# Swapping side chains on a minibinder to a Phycisphaerae phosphatase

The surface covered by this binder was built from several loops and short helical stretches of a protein-tyrosine-phosphatase from Phycisphaerae. It offered an arginine-rich region at one end, a glycine-rich loop bearing a tryptophan in the middle, and a loop with neighboring tyrosines at the other end. The binder was a 76-residue minibinder that laid its first helix across this surface, supported by its second.

Target sequence: MTAPSARSILFVCMGNICRSPMAEAMFKHQAVLRGVEGEFTVDSAGTGGWHAGSPPDERMQQTARKHGVDMDCRARQVRSSDFREFDLIICMDRENHANLLRAGAPPDRTRLMLDYHPDDRHQEVPDPYYGEHDGFQLVFELLQVGCEGLLDDLLSSDS

Starting binder: SLTREEEEELEDLNMELVQLSILRIRLRFLRRLLREGLRSGRMSFRAIIQIIIDIIKVIRDIRETARRIRAYRRRR

The predicted pose of the binder on its target:
Amino acid sequence: MTAPSARSILFVCMGNICRSPMAEAMFKHQAVLRGVEGEFTVDSAGTGGWHAGSPPDERMQQTARKHGVDMDCRARQVRSSDFREFDLIICMDRENHANLLRAGAPPDRTRLMLDYHPDDRHQEVPDPYYGEHDGFQLVFELLQVGCEGLLDDLLSSDS
Amino acid sequence: SLTREEEEELEDLNMELVQLSILRIRLRFLRRLLREGLRSGRMSFRAIIQIIIDIIKVIRDIRETARRIRAYRRRR
Repeated sequence: MTAPSARSILFVCMGNICRSPMAEAMFKHQAVLRGVEGEFTVDSAGTGGWHAGSPPDERMQQTARKHGVDMDCRARQVRSSDFREFDLIICMDRENHANLLRAGAPPDRTRLMLDYHPDDRHQEVPDPYYGEHDGFQLVFELLQVGCEGLLDDLLSSDS
Repeated sequence: SLTREEEEELEDLNMELVQLSILRIRLRFLRRLLREGLRSGRMSFRAIIQIIIDIIKVIRDIRETARRIRAYRRRR
């Protein structure tokens, strides 16, 4: 297998405790299931730094655990070096996208998570933090499909 | 014709300015959420307390970010 063009992926949301850690864990989980975990470097970060050092939100962790997915990262803020070091930067909503571009993220390598979701009626992954409890399940489901599409794209473009 | 160090300093300053903007937007959002929750009477006591804690944290983060921006400007 030749090395694909995108082998390092940074998932980004606002706080890096709900959406982007879930995307990181989901992508890693799916890569394990396909036997390709070792081909990717995967991380997540937030446009804001106010949760830096924290584990993922407990409600997001509970939702992930129900589906056999473990979340074991610590929150951090994006750094300018991320824009040089990661092949792809995948963000959750248009606000994330705009803030990343203002921060210097490369437009040609900064993409929306749900661009990889086959149903184009789903444009953004909503922030569940201050919402009702079922928002975490919706986030999980959107990211499950979005990460599958991303992984399909990365693996098929290399073959 | 900036050096690599000068480019990195400008990138870091820009990141801090973007962070300050994000924090200010978050503060406005949290204050609106608190006012609406108190007015409606539908928000639980625990949710109100969590929003107040988050407001306190964001104010602290704004001050720290502003301090870092001032430090960058003094070095110039």

All structures and outcomes described here were predicted by a model, and none was measured in an experiment. Each trial changed the current lead, meaning the best design up to that point, and was compared with it.

## Trial 1: E11S and L33V

Both swaps were in the binder's first helix. E11 lay against the target's S80 and formed a salt bridge with its R84, while L33 rested on the target's Y130.

Computed binding went down sharply, and the starting design remained the lead. The model could not place the variant with confidence. Both side chains had been shortened, and valine suits a helix less well than leucine, but neither swap could be singled out.

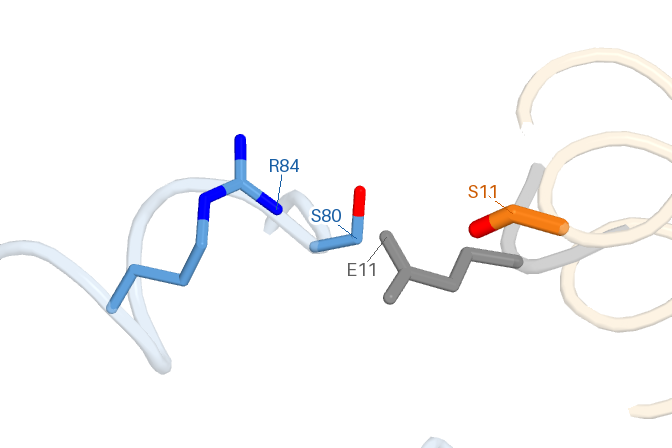
E11S beside target S80 and R84, with the old side chain in gray, the new one in orange and target residues in blue. The close-ups each come from a single predicted structure, whose polar contacts are dashed; the text follows the consensus of the predictions, so the two can differ.

## Trial 2: R26K

Binder R26, in the first helix, lay against the target's W50. Lysine kept its positive charge.

The swap was computed to be unfavorable and was dropped. No reliable pose emerged. Charge alone was evidently not enough, and arginine's broad, flat end may have suited the tryptophan ring better than lysine's small amine.

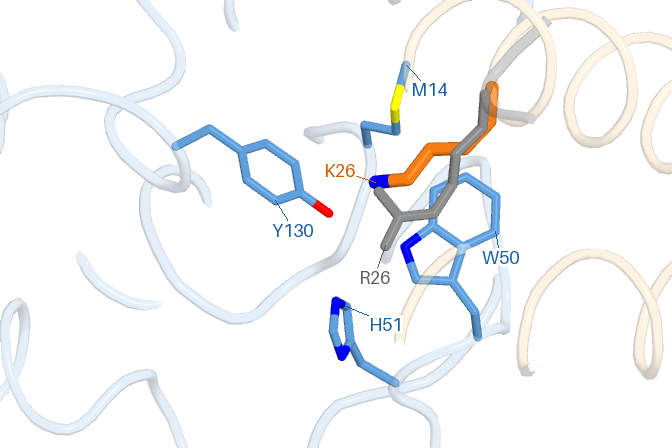
R26K with target M14, W50, H51 and Y130.

## Trial 3: R26L

The same arginine on target W50 was replaced by leucine, which is shorter, branched and uncharged.

This time computed binding fell steeply, so R26 stayed. The binder's position became uncertain. A purely hydrophobic side chain may have been a poor match for a spot that was probably partly exposed to water.

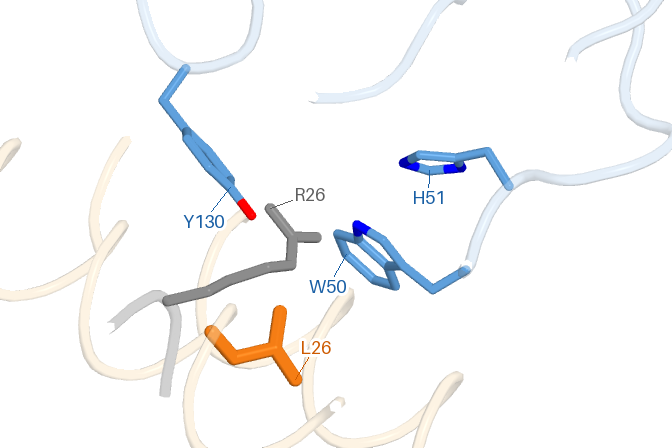
R26L with target W50, H51 and Y130.

## Trial 4: R4P and R26E

Binder R4, at the start of the first helix, sat close to the like charge of target R84. It became proline, while R26, on target W50, became glutamate.

The pair was computed to be strongly unfavorable and was discarded. There was no trustworthy pose to inspect. Proline could have disturbed the helix, or the charge reversal could have weakened the contact with W50, and the trial did not separate these possibilities.

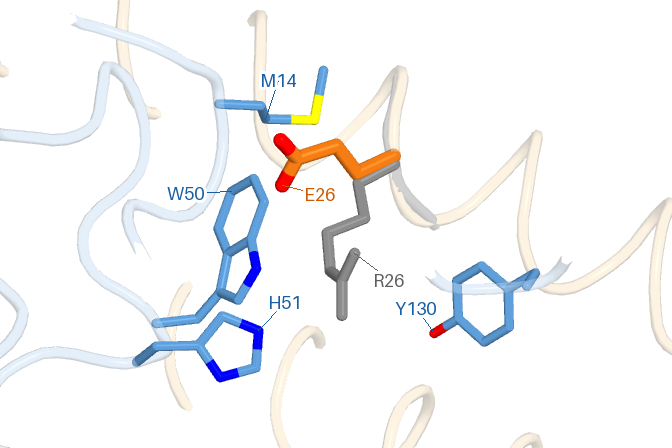
R26E, laid onto the earlier design's pose, with target M14, W50, H51 and Y130.

## Trial 5: I22L

Binder I22, midway along the first helix, nestled against the target's T47, W50 and N99. Leucine has the same size but branches farther from the backbone.

Computed binding went down, and isoleucine was kept. The variant found no well-defined position on the target. With size and hydrophobicity essentially unchanged, shape was the likely issue.

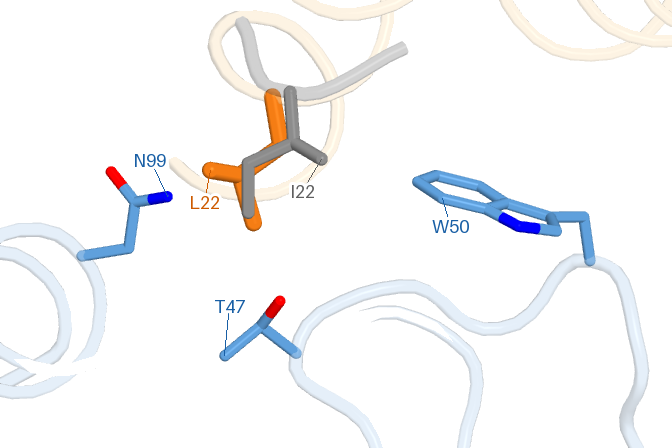
I22L with target T47, W50 and N99.

## Trial 6: M43R

Binder M43 sat in the loop between the helices and had no lasting contact with the target.

The swap was computed to be favorable, and this design became the current lead. R43 formed a hydrogen bond to the backbone of target Y130. Arginine's long reach and hydrogen-bond donors probably let an idle loop position help secure this end of the interface.

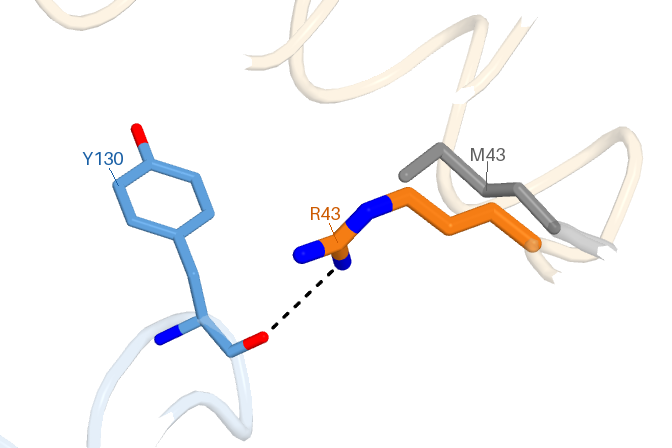
M43R with target Y130.

## Trial 7: L23F

Binder L23, in the first helix, touched the target's W50. Phenylalanine put an aromatic ring in its place.

A large drop in computed binding followed, and the swap was not kept. F23 still lay against W50, so the contacts did not explain the loss. Possibly the ring brought bulk near polar target groups without offering them a hydrogen-bonding partner.

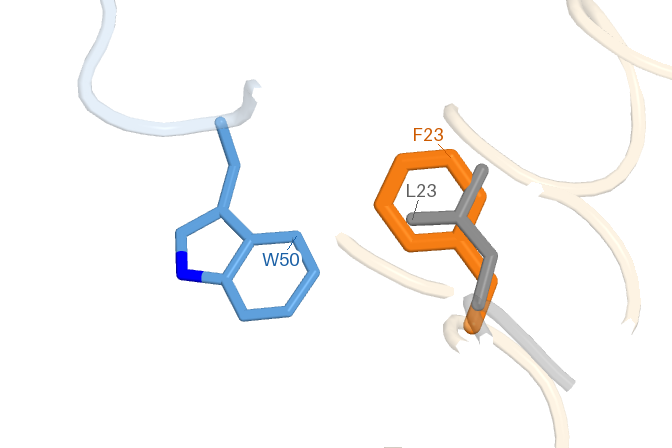
L23F with target W50.

## Trial 8: R26L

Leucine was tried at binder position 26 in the lead carrying R43. Here R26 both rested on target W50 and hydrogen-bonded to target Y130.

The swap was again computed to be strongly unfavorable, leaving the lead as it was. The model could not settle on a pose. As in trial 3, a branched, nonpolar side chain seemed ill suited to this position.

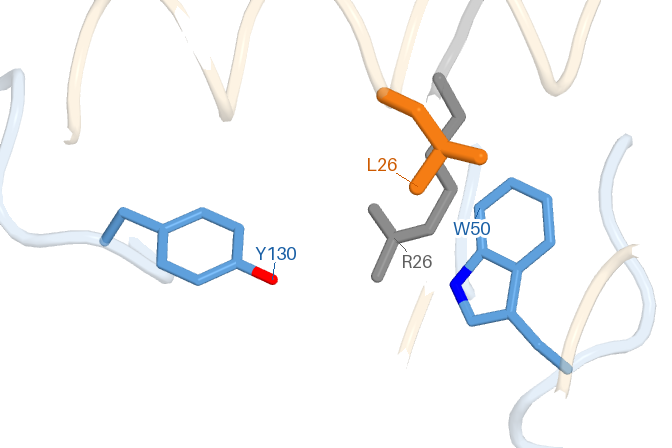
R26L, laid onto the earlier design's pose, with target W50 and Y130.

## Trial 9: E11A

Alanine removed the acidic group from binder E11, which touched target S80 and paired with target R84.

Computed binding was essentially unchanged, and the lead kept E11. A11 made no persistent contact, and the hydrogen bond from binder R26 to target Y130 also disappeared. The salt bridge seemed to be worth little, as is common for exposed charge pairs. This cast some suspicion on L33V in trial 1, although serine need not behave like helix-friendly alanine.

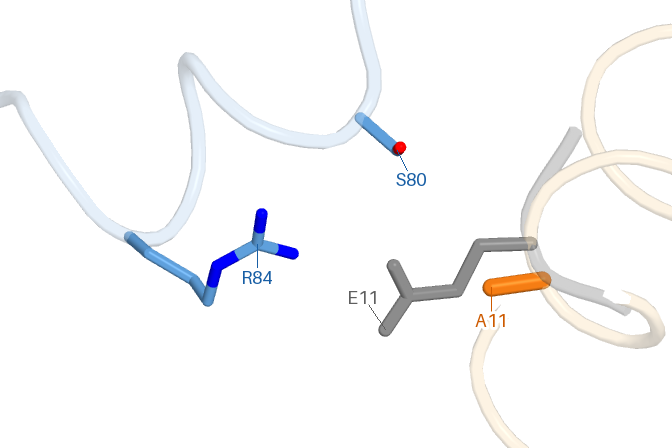
E11A with target S80 and R84.

## Trial 10: M15A

In the current lead, binder M15 reached from the first helix to the target's V78, F83 and A103. Alanine cut it back to a methyl group.

Computed binding plunged, and the variant was set aside. It could no longer be positioned reliably. Methionine had probably been covering a hydrophobic patch that alanine was too small to reach.

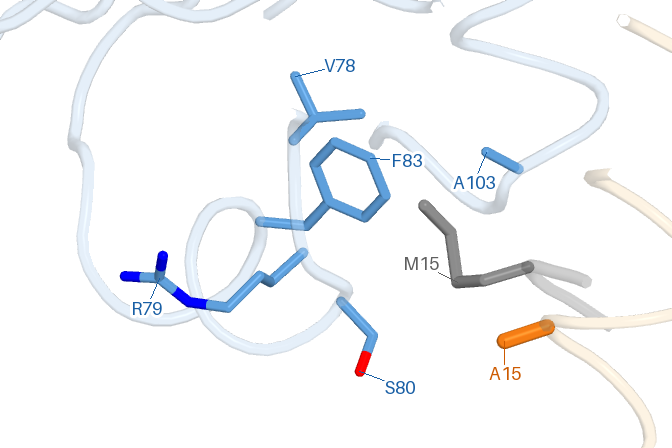
M15A with target V78, R79, S80, F83 and A103.

## Trial 11: M15L

Leucine replaced the same methionine against target V78, F83 and A103.

Computed binding went up, and L15 joined R43 in the current lead. The leucine settled against target V78, R79 and S80. Elsewhere, binder E8 came to rest on target R84, binder Q19 hydrogen-bonded to the backbone of target V78, and binder D54 gained a hydrogen bond to target Y129. Binder I22 lost its contact with target W50, and binder R26 its bond to target Y130. Leucine likely preserved the bulk that alanine lacked, in a less flexible form that seated the helix slightly differently.

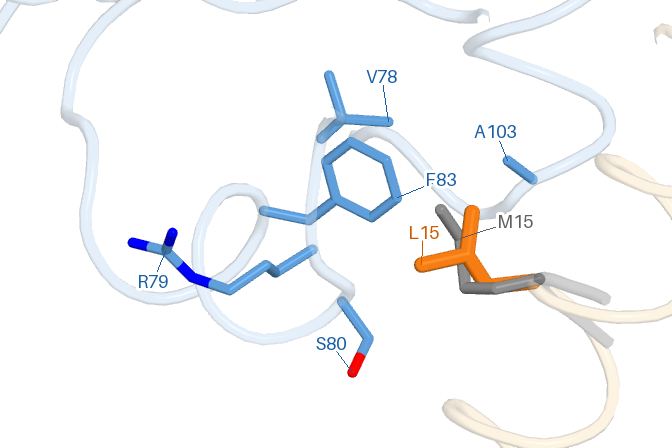
M15L with target V78, R79, S80, F83 and A103.

## Trial 12: L23Y and D61Q

Both binder residues touched the target's W50, L23 from the first helix and D61 from the second. D61 also hydrogen-bonded to the backbone of W50.

Together the swaps were computed to be favorable, and both were carried forward. Y23 lay against target G48 and W50 and hydrogen-bonded to target Q77 and the backbone of G49. Q61 rested on G49 and W50, without the old backbone bond. Glycines leave a loop's backbone accessible, so tyrosine's hydroxyl may have supplied what phenylalanine lacked in trial 7. Neither swap was tested alone, however, so the gain belonged to the pair.

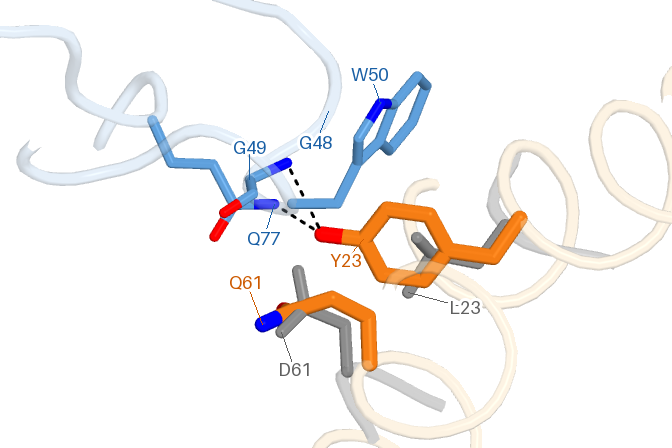
L23Y and D61Q with target G48, G49, W50 and Q77.

## Trial 13: E7Q and L30T

In the binder's first helix, E7 had no regular partner on the target, whereas L30 lay on target Y130.

The combination was computed to be highly unfavorable and was rejected. Q7 remained out of contact and T30 still touched Y130, but the pose shifted. Binder Y23 met target M14, and binder R26 moved against target E95 and near the like charge of target R19. Binder E8 and E11 lost their hold on target R84, and binder N14 lost its hydrogen bond to the backbone of target R102. The smaller, more polar threonine may have supported the helix poorly on Y130, though E7Q could not be excluded as a cause.

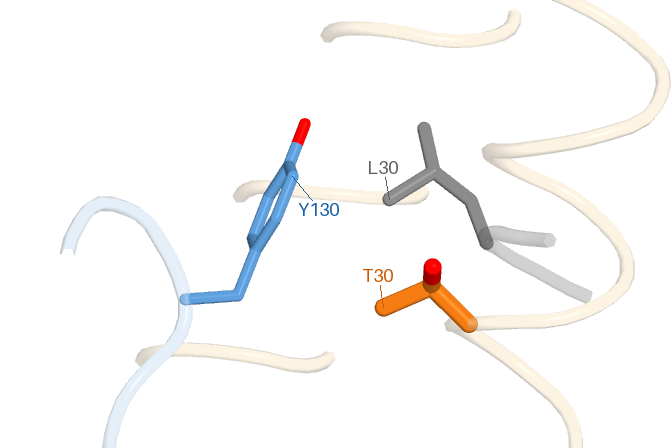
L30T beside target Y130, with the old binder laid onto the new pose.

## Trial 14: R26E and E36D

By now binder R26 touched target M14 and W50 and formed a salt bridge with target D127. Binder E36, late in the first helix, made no consistent target contact.

Computed binding stayed about level, and the lead was retained. E26 kept only the W50 contact, and D36 remained unengaged. Binder L15 lost touch with target V78, and binder Q50 lost a hydrogen bond to target Y129. Apparently the remaining interface could absorb these losses.

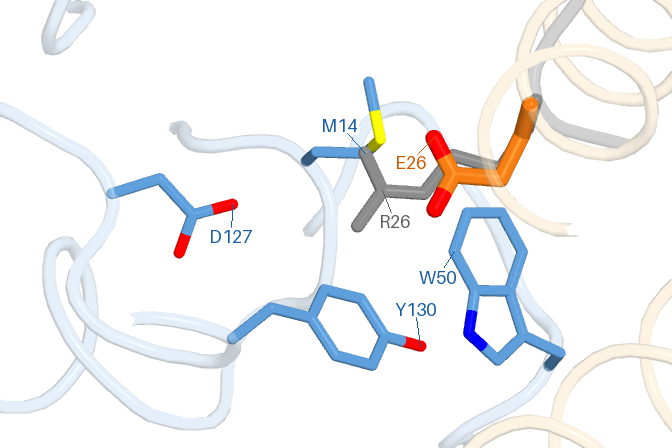
R26E with target M14, W50, D127 and Y130.

## Trial 15: R26E

Here glutamate alone replaced binder R26, which lay on target M14 and W50 and paired with target D127.

The swap was computed to be roughly neutral, and R26 stayed. E26 again touched W50, so the D127 salt bridge was dispensable in this lead. The contrast with trial 4 could have reflected the proline there, or the contacts gained since. Lysine and leucine were never tried in this background, so the position may simply have become more forgiving.

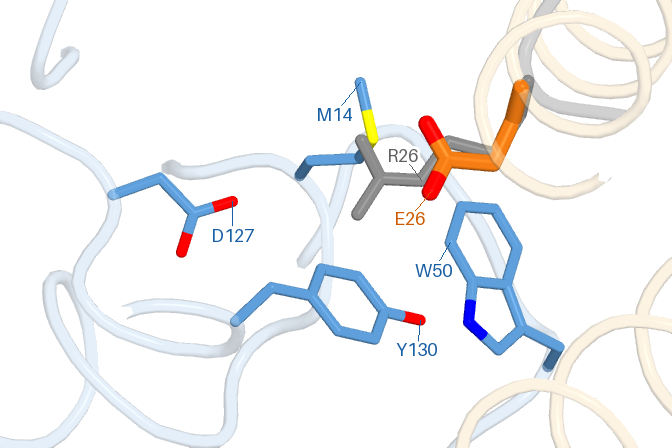
R26E with target M14, W50, D127 and Y130.

## Trial 16: E16N and A66I

Neither binder E16, in the first helix, nor binder A66, in the second, was in sustained contact with the target.

Computed binding hardly moved, and neither swap was adopted. N16 and I66 also stayed clear of the target, which probably explained their lack of effect.

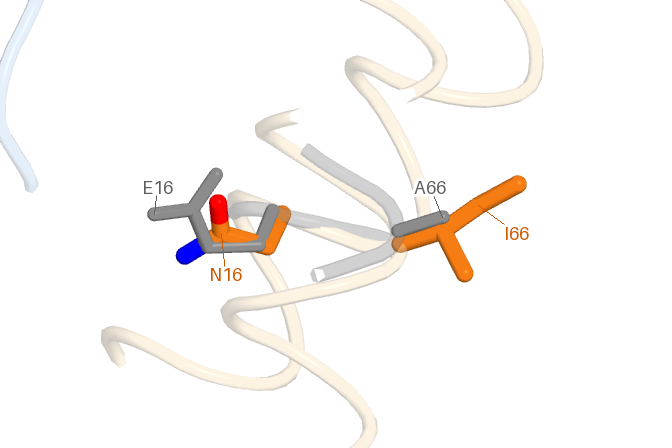
E16N and A66I, with no target residue close enough to be drawn.

## The final design

The best design was the lead from trial 12, carrying M15L, L23Y, M43R and D61Q. Its computed binding was far better than that of the starting design, and its interface was predicted with confidence.

Final binder: SLTREEEEELEDLNLELVQLSIYRIRLRFLRRLLREGLRSGRRSFRAIIQIIIDIIKVIRQIRETARRIRAYRRRR

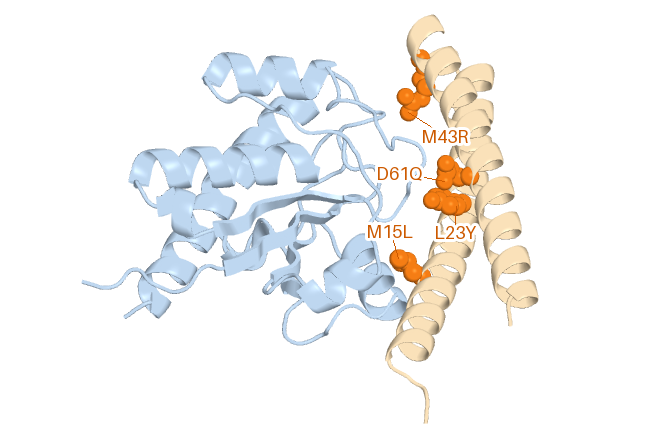
The final complex, with the target in pale blue, the binder in pale orange and side chains that differ from the start as orange spheres.

## What this target wants from a binder

At the arginine-rich end, the predictions favored a substantial hydrophobic side chain at binder position 15, beside target V78. Leucine did better than methionine, and alanine did far worse. At binder position 22, against target T47 and N99, they preferred isoleucine to leucine.

Around target G48, G49 and W50, they favored binder Y23 and Q61 as a pair, combining packing with tyrosine's hydrogen bonds, and disfavored phenylalanine at 23. Arginine was the safest choice at binder position 26. Lysine and leucine fared badly in earlier leads, although the final lead tolerated glutamate.

At target Y130, the predictions favored binder R43 reaching to the backbone. The modelled interface also placed binder F29, L30, L33 and I51 on this tyrosine, with D54 hydrogen-bonded to it. Shrinking L30 or L33 looked risky, though each was changed only alongside another swap.

Overall, the predictions rewarded well-fitted hydrophobic side chains and hydrogen bonds to the target's loop backbone. They depended little on the salt bridges to target R84 and D127, each of which could be given up with almost no computed cost.